# Design review: a minibinder for the Ataxin-1-like AXH domain

The target is the AXH domain of human Ataxin-1-like.

Target sequence: PPPITSSHLPSHFMKGAIIQLATGELKRVEDLQTQDFVRSAEVSGGLKIDSSTVVDIQESQWPGFVMLHFVVGEQQSKVSIEVPPEHPFFVYGQGWSSCSPGRTTQLFSLPCHRLQVGDVCISISLQSLNSN

Starting binder: KKKYLPEGRIEIEVNGKVTPVKYSLEIEEEEVNGFKIYSIDKNKLKKLLRRIARKVGAKDVTLINFIQ

All structures here are computer models, and every effect on binding is predicted from them rather than measured.

## 1. E7→R + G8→H

E7→R + G8→H is predicted to impair binding, so the starting binder remains the working design. Neither original residue, in the binder's second strand, touches the target consistently. The variant cannot be placed reliably on the target, which leaves the cause uncertain.

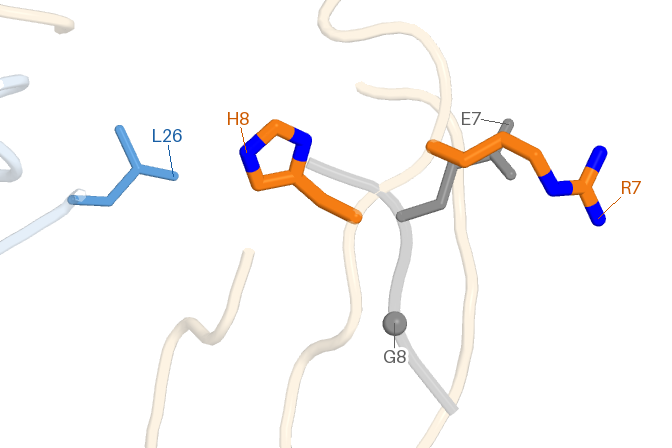
E7→R + G8→H near target L26, with the old binder overlaid on the new pose, old side chains gray, new ones orange and target residues blue. Dashes in these pictures mark polar contacts in a single prediction; the description keeps to bonds found in a majority of the models.

## 2. K42→F + I67→L

Predicted binding is stronger with K42→F + I67→L, and both mutations are kept. In the binder's helix, F42 retains lysine's contacts with target S44 and L47 and adds A22. Loop residue 67 keeps target W96 but loses H12, F13 and I19. A ring may suit the partly nonpolar patch around position 42 better than a charged chain, though neither mutation is tested alone.

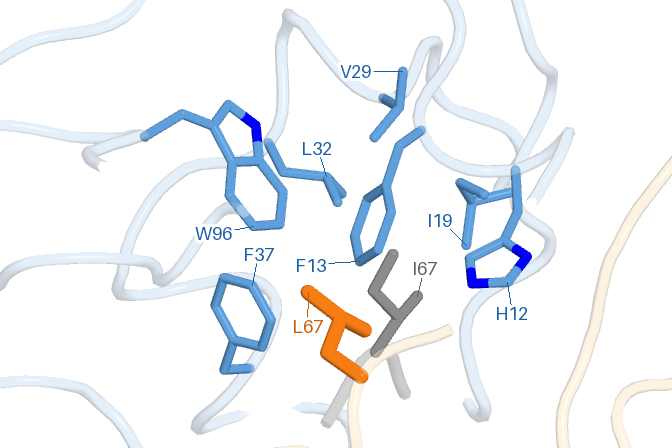
I67→L among target H12, F13, I19 and W96.

## 3. K59→Y + L67→Y

K59→Y + L67→Y is predicted to be neutral and is not adopted. Loop position 59 makes no lasting contact before or after. Y67 keeps target W96, reaches F13 and hydrogen-bonds with H12 and the F90 backbone, without a net gain for the pair.

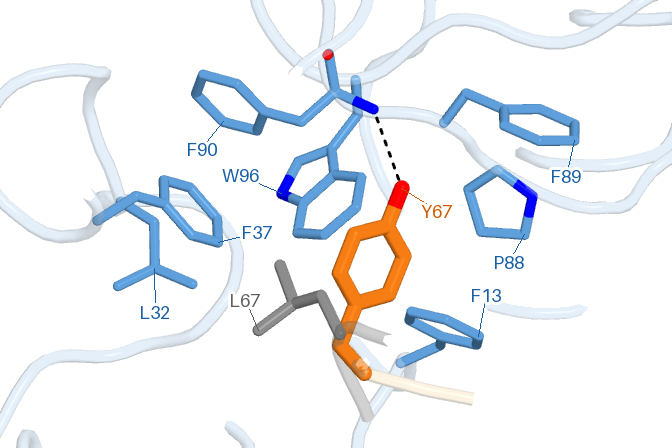
L67→Y beside target F13, F90 and W96.

## 4. E7→T + Q68→S

E7→T + Q68→S scores level with the working design, which stays unchanged. Strand position 7 remains out of contact. At the binder's C-terminus, Q68 only grazes target F13 and I19, whereas S68 meets F89, F90 and W96 and hydrogen-bonds through its backbone to H87. The binder's helix loses contacts with target G46 and L126, possibly offsetting this.

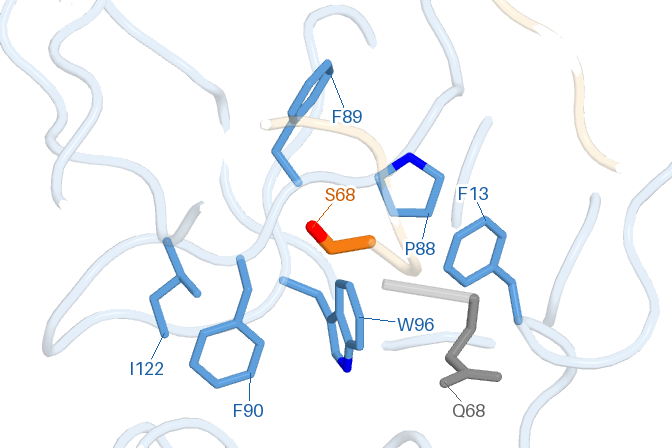
Q68→S near target F89, F90 and W96, with the old binder overlaid on the new pose.

## 5. Y23→F + L63→A

Y23→F + L63→A is predicted to be deleterious and is dropped. Neither residue at position 23, in the third strand, engages the target. Loop residue L63 shares a backbone hydrogen bond with target I124, while A63 instead bonds to S125 and touches V72. Leucine may help hold the loop in register, but removing the Y23 hydroxyl could also matter within the binder.

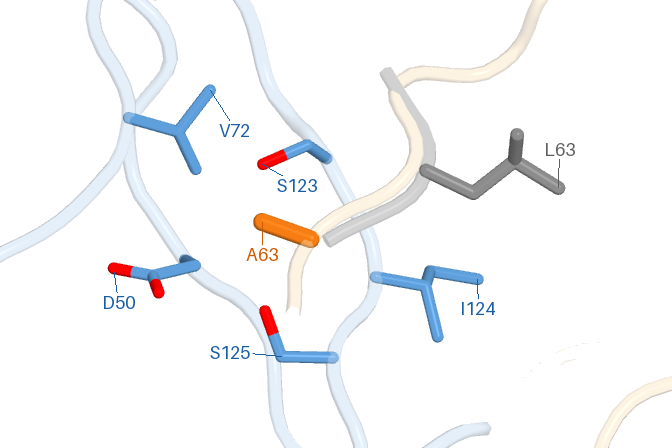
L63→A near target V72, I124 and S125, with the old binder overlaid on the new pose.

## 6. I10→M + F42→Y

I10→M + F42→Y is predicted to improve binding greatly and becomes the working design. In the second strand, residue 10 trades target I81 for V79, where flexible methionine may fit better than branched isoleucine. Y42 touches target A22, S44 and L47, just as phenylalanine does. These modest changes do not explain the size of the gain.

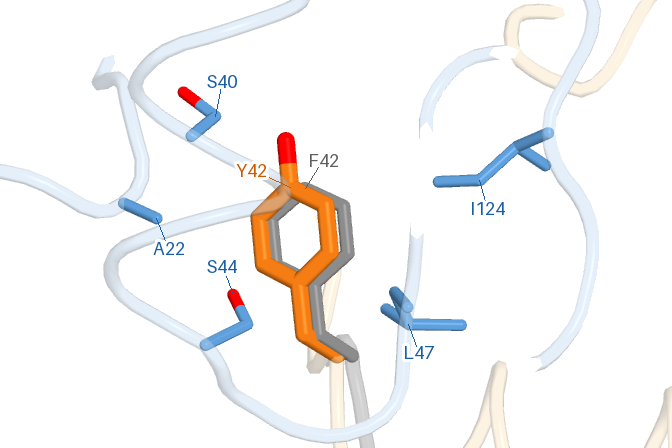
F42→Y beside target A22, S44 and L47.

## 7. Y38→S + T62→Q

Predicted binding is about the same with Y38→S + T62→Q, and neither is retained. In the fifth strand, S38 preserves the backbone hydrogen bonds to target I18 and Q20 but gives up tyrosine's contacts with S11, H12 and A17. Loop residue Q62 keeps target V72 and S123 and adds hydrogen bonds to D50, S52 and S123. A polar gain may be cancelling a packing loss.

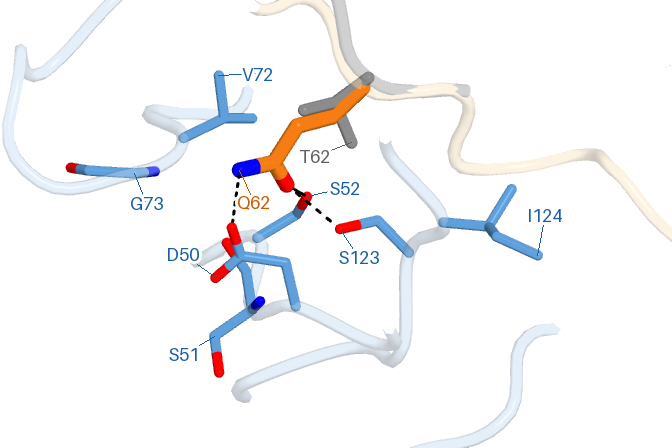
T62→Q among target D50, S52, V72 and S123.

## 8. N33→D + D60→N

N33→D + D60→N scores slightly above the working design and replaces it. Both sit in loops, and position 33 stays off the interface. Unlike aspartate, N60 rests against target L126 and hydrogen-bonds to its backbone. The amide's ability to donate a hydrogen bond is a plausible, unisolated reason for the gain.

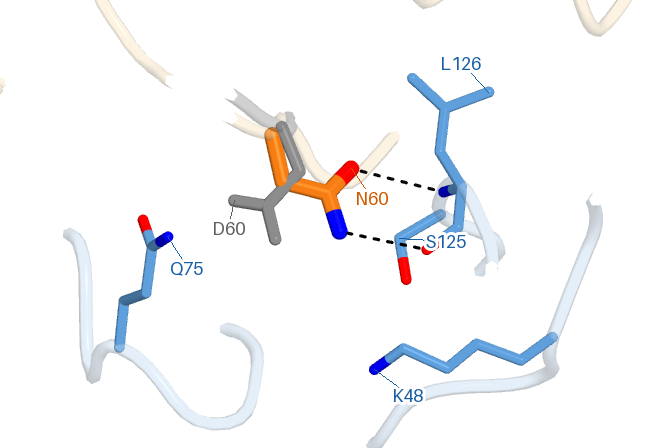
D60→N near target S125 and L126.

## 9. Y42→F + L67→I

Y42→F + L67→I is predicted to be neutral, so Y42 and L67 stay. Either ring contacts target A22, S44 and L47. I67 keeps target F37 and adds F13, but loses a backbone hydrogen bond to H12. The Y42 hydroxyl looks dispensable, which hints that M10 matters more in variant 6.

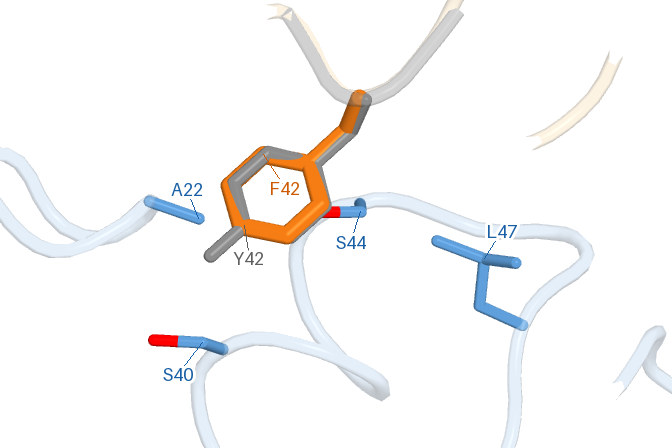
Y42→F beside target A22, S44 and L47.

## 10. I27→S + L49→I

With I27→S + L49→I, predicted binding is weaker, and the pair is discarded. S27, in the fourth strand, still touches target H12 and adds a hydrogen bond to it. Helix residue I49 adds target I124 to S125 and L126. Elsewhere, binder M10 and I12 lose target V79, and binder F35 loses target I18. A smaller strand residue or β-branching in the helix may shift the wider fit.

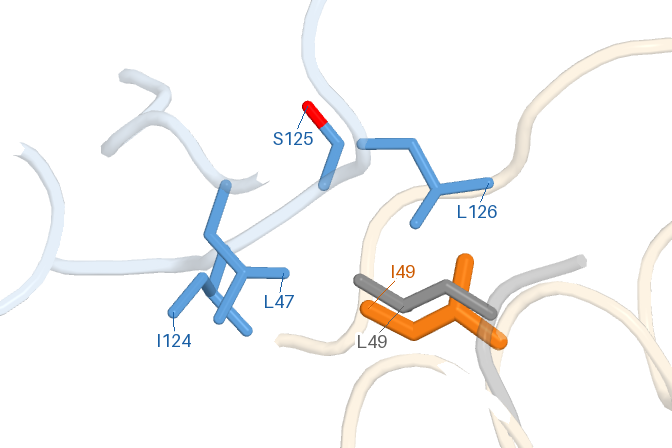
L49→I against target I124, S125 and L126.

## 11. N60→S + L67→I

N60→S + L67→I leaves predicted binding essentially unchanged and is not carried forward. S60 keeps the hydrogen bond to the target's L126 backbone without asparagine's packing, so a small donor may suffice. I67 exchanges a hydrogen bond to target H12 and contact with F37 for packing against H12, F13 and W96.

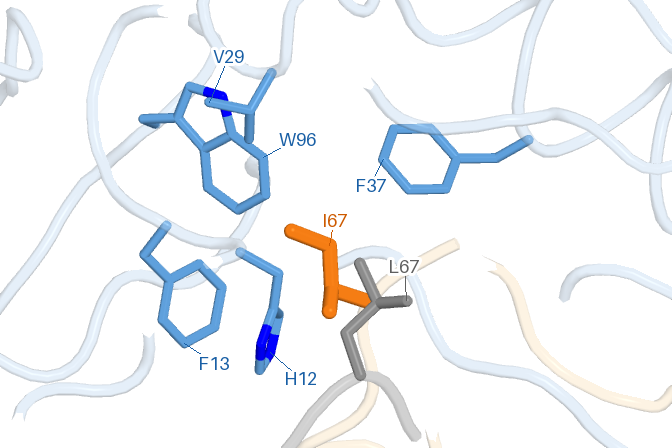
L67→I among target H12, F13, F37 and W96.

## 12. Y42→H + L67→I

Y42→H + L67→I is predicted to be slightly beneficial, and both enter the working design. H42 loses target A22, keeps S44 and L47, and gains a hydrogen bond to S44. I67 leaves target F37 and nestles against H12, F13, I19 and W96. Since L67→I also appears in neutral variants, histidine's polar ring is the likelier contributor, though this is an inference.

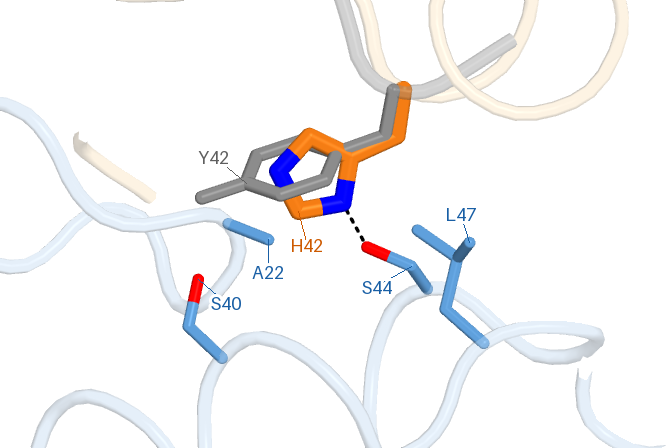
Y42→H beside target A22, S44 and L47.

## 13. I27→T + L45→F

I27→T + L45→F scores far below the working design and is rejected. T27 still touches target H12, and helix residue F45 still meets target L47 and I124. However, binder H42 loses target L47, M10 loses target V79, and K36 loses its backbone pairing with target I18. The larger ring may displace the helix, but I27 is also replaced in the unfavorable variant 10, so either mutation could be responsible.

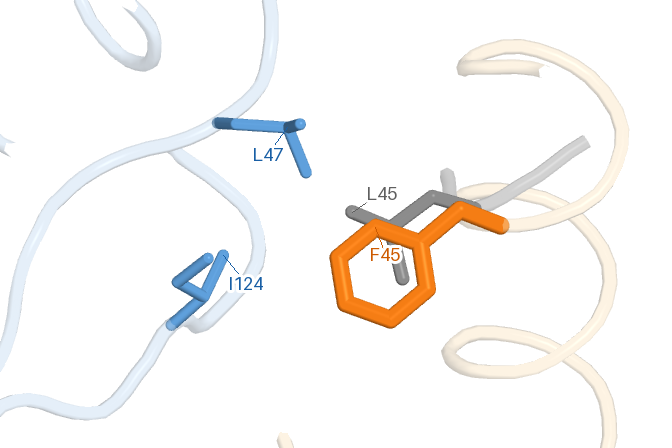
L45→F against target L47 and I124.

## 14. H42→W + T62→S

H42→W + T62→S is predicted to have little effect, and the working design stands. W42 adds target A22, S40 and I124 but forfeits the hydrogen bond to S44. S62 keeps its bond to target D50 and contact with V72 while losing S123. The extra aromatic surface may merely balance these losses.

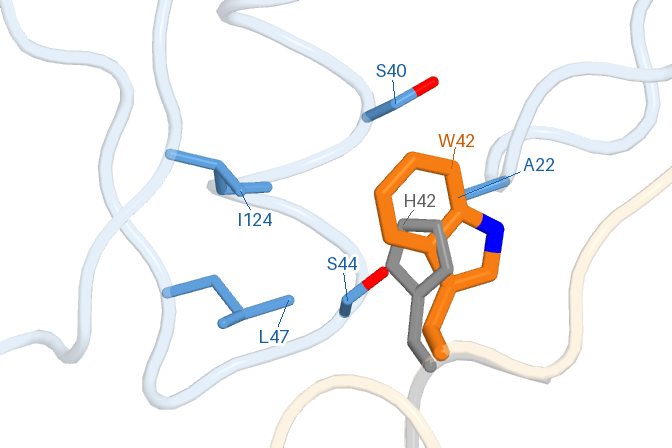
H42→W among target A22, S40, S44, L47 and I124.

## The resulting design

The best design comes from variant 12 and scores far above the start. It carries I10→M + N33→D + K42→H + D60→N, with position 67 back to isoleucine.

Final binder: KKKYLPEGRMEIEVNGKVTPVKYSLEIEEEEVDGFKIYSIDHNKLKKLLRRIARKVGAKNVTLINFIQ

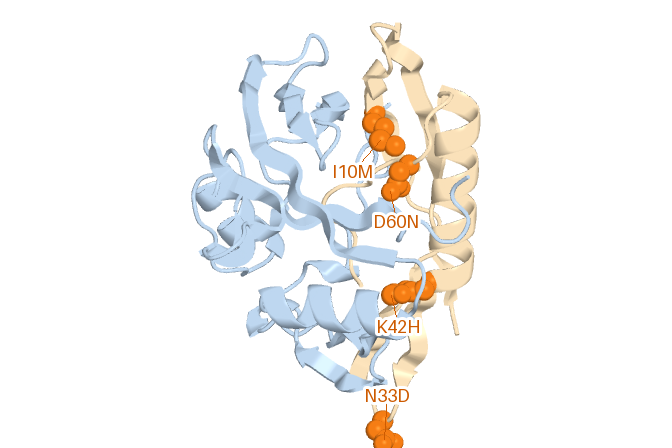
The final complex, with the target pale blue, the binder pale orange and side chains that differ from the start as orange spheres.

## What the predictions favor

The modelled interface rests on backbone pairing: binder E11 and E13 with target S80 and K78, binder K36 and Y38 with target I18 and Q20, and binder L63 with target I124.

Around this frame, the predictions favor methionine at binder position 10 against target V79, and a ring at 42 against target S44 and L47, perhaps best a histidine. Position 60 appears to suit a hydrogen-bond donor for the target's L126 backbone, and 62 a polar side chain for target D50. Binder I64 and I67 cover largely aromatic target surfaces, and leucine or tyrosine also seems tolerated at 67.

Because mutations come in pairs, the warnings are provisional. The predictions favor keeping binder I27, L45, L49 and L63, and avoiding small polar residues at 27, aromatic bulk at 45, β-branching at 49, alanine at 63 and the E7→R + G8→H combination. Added local contacts often bring no predicted benefit when other parts of the interface loosen.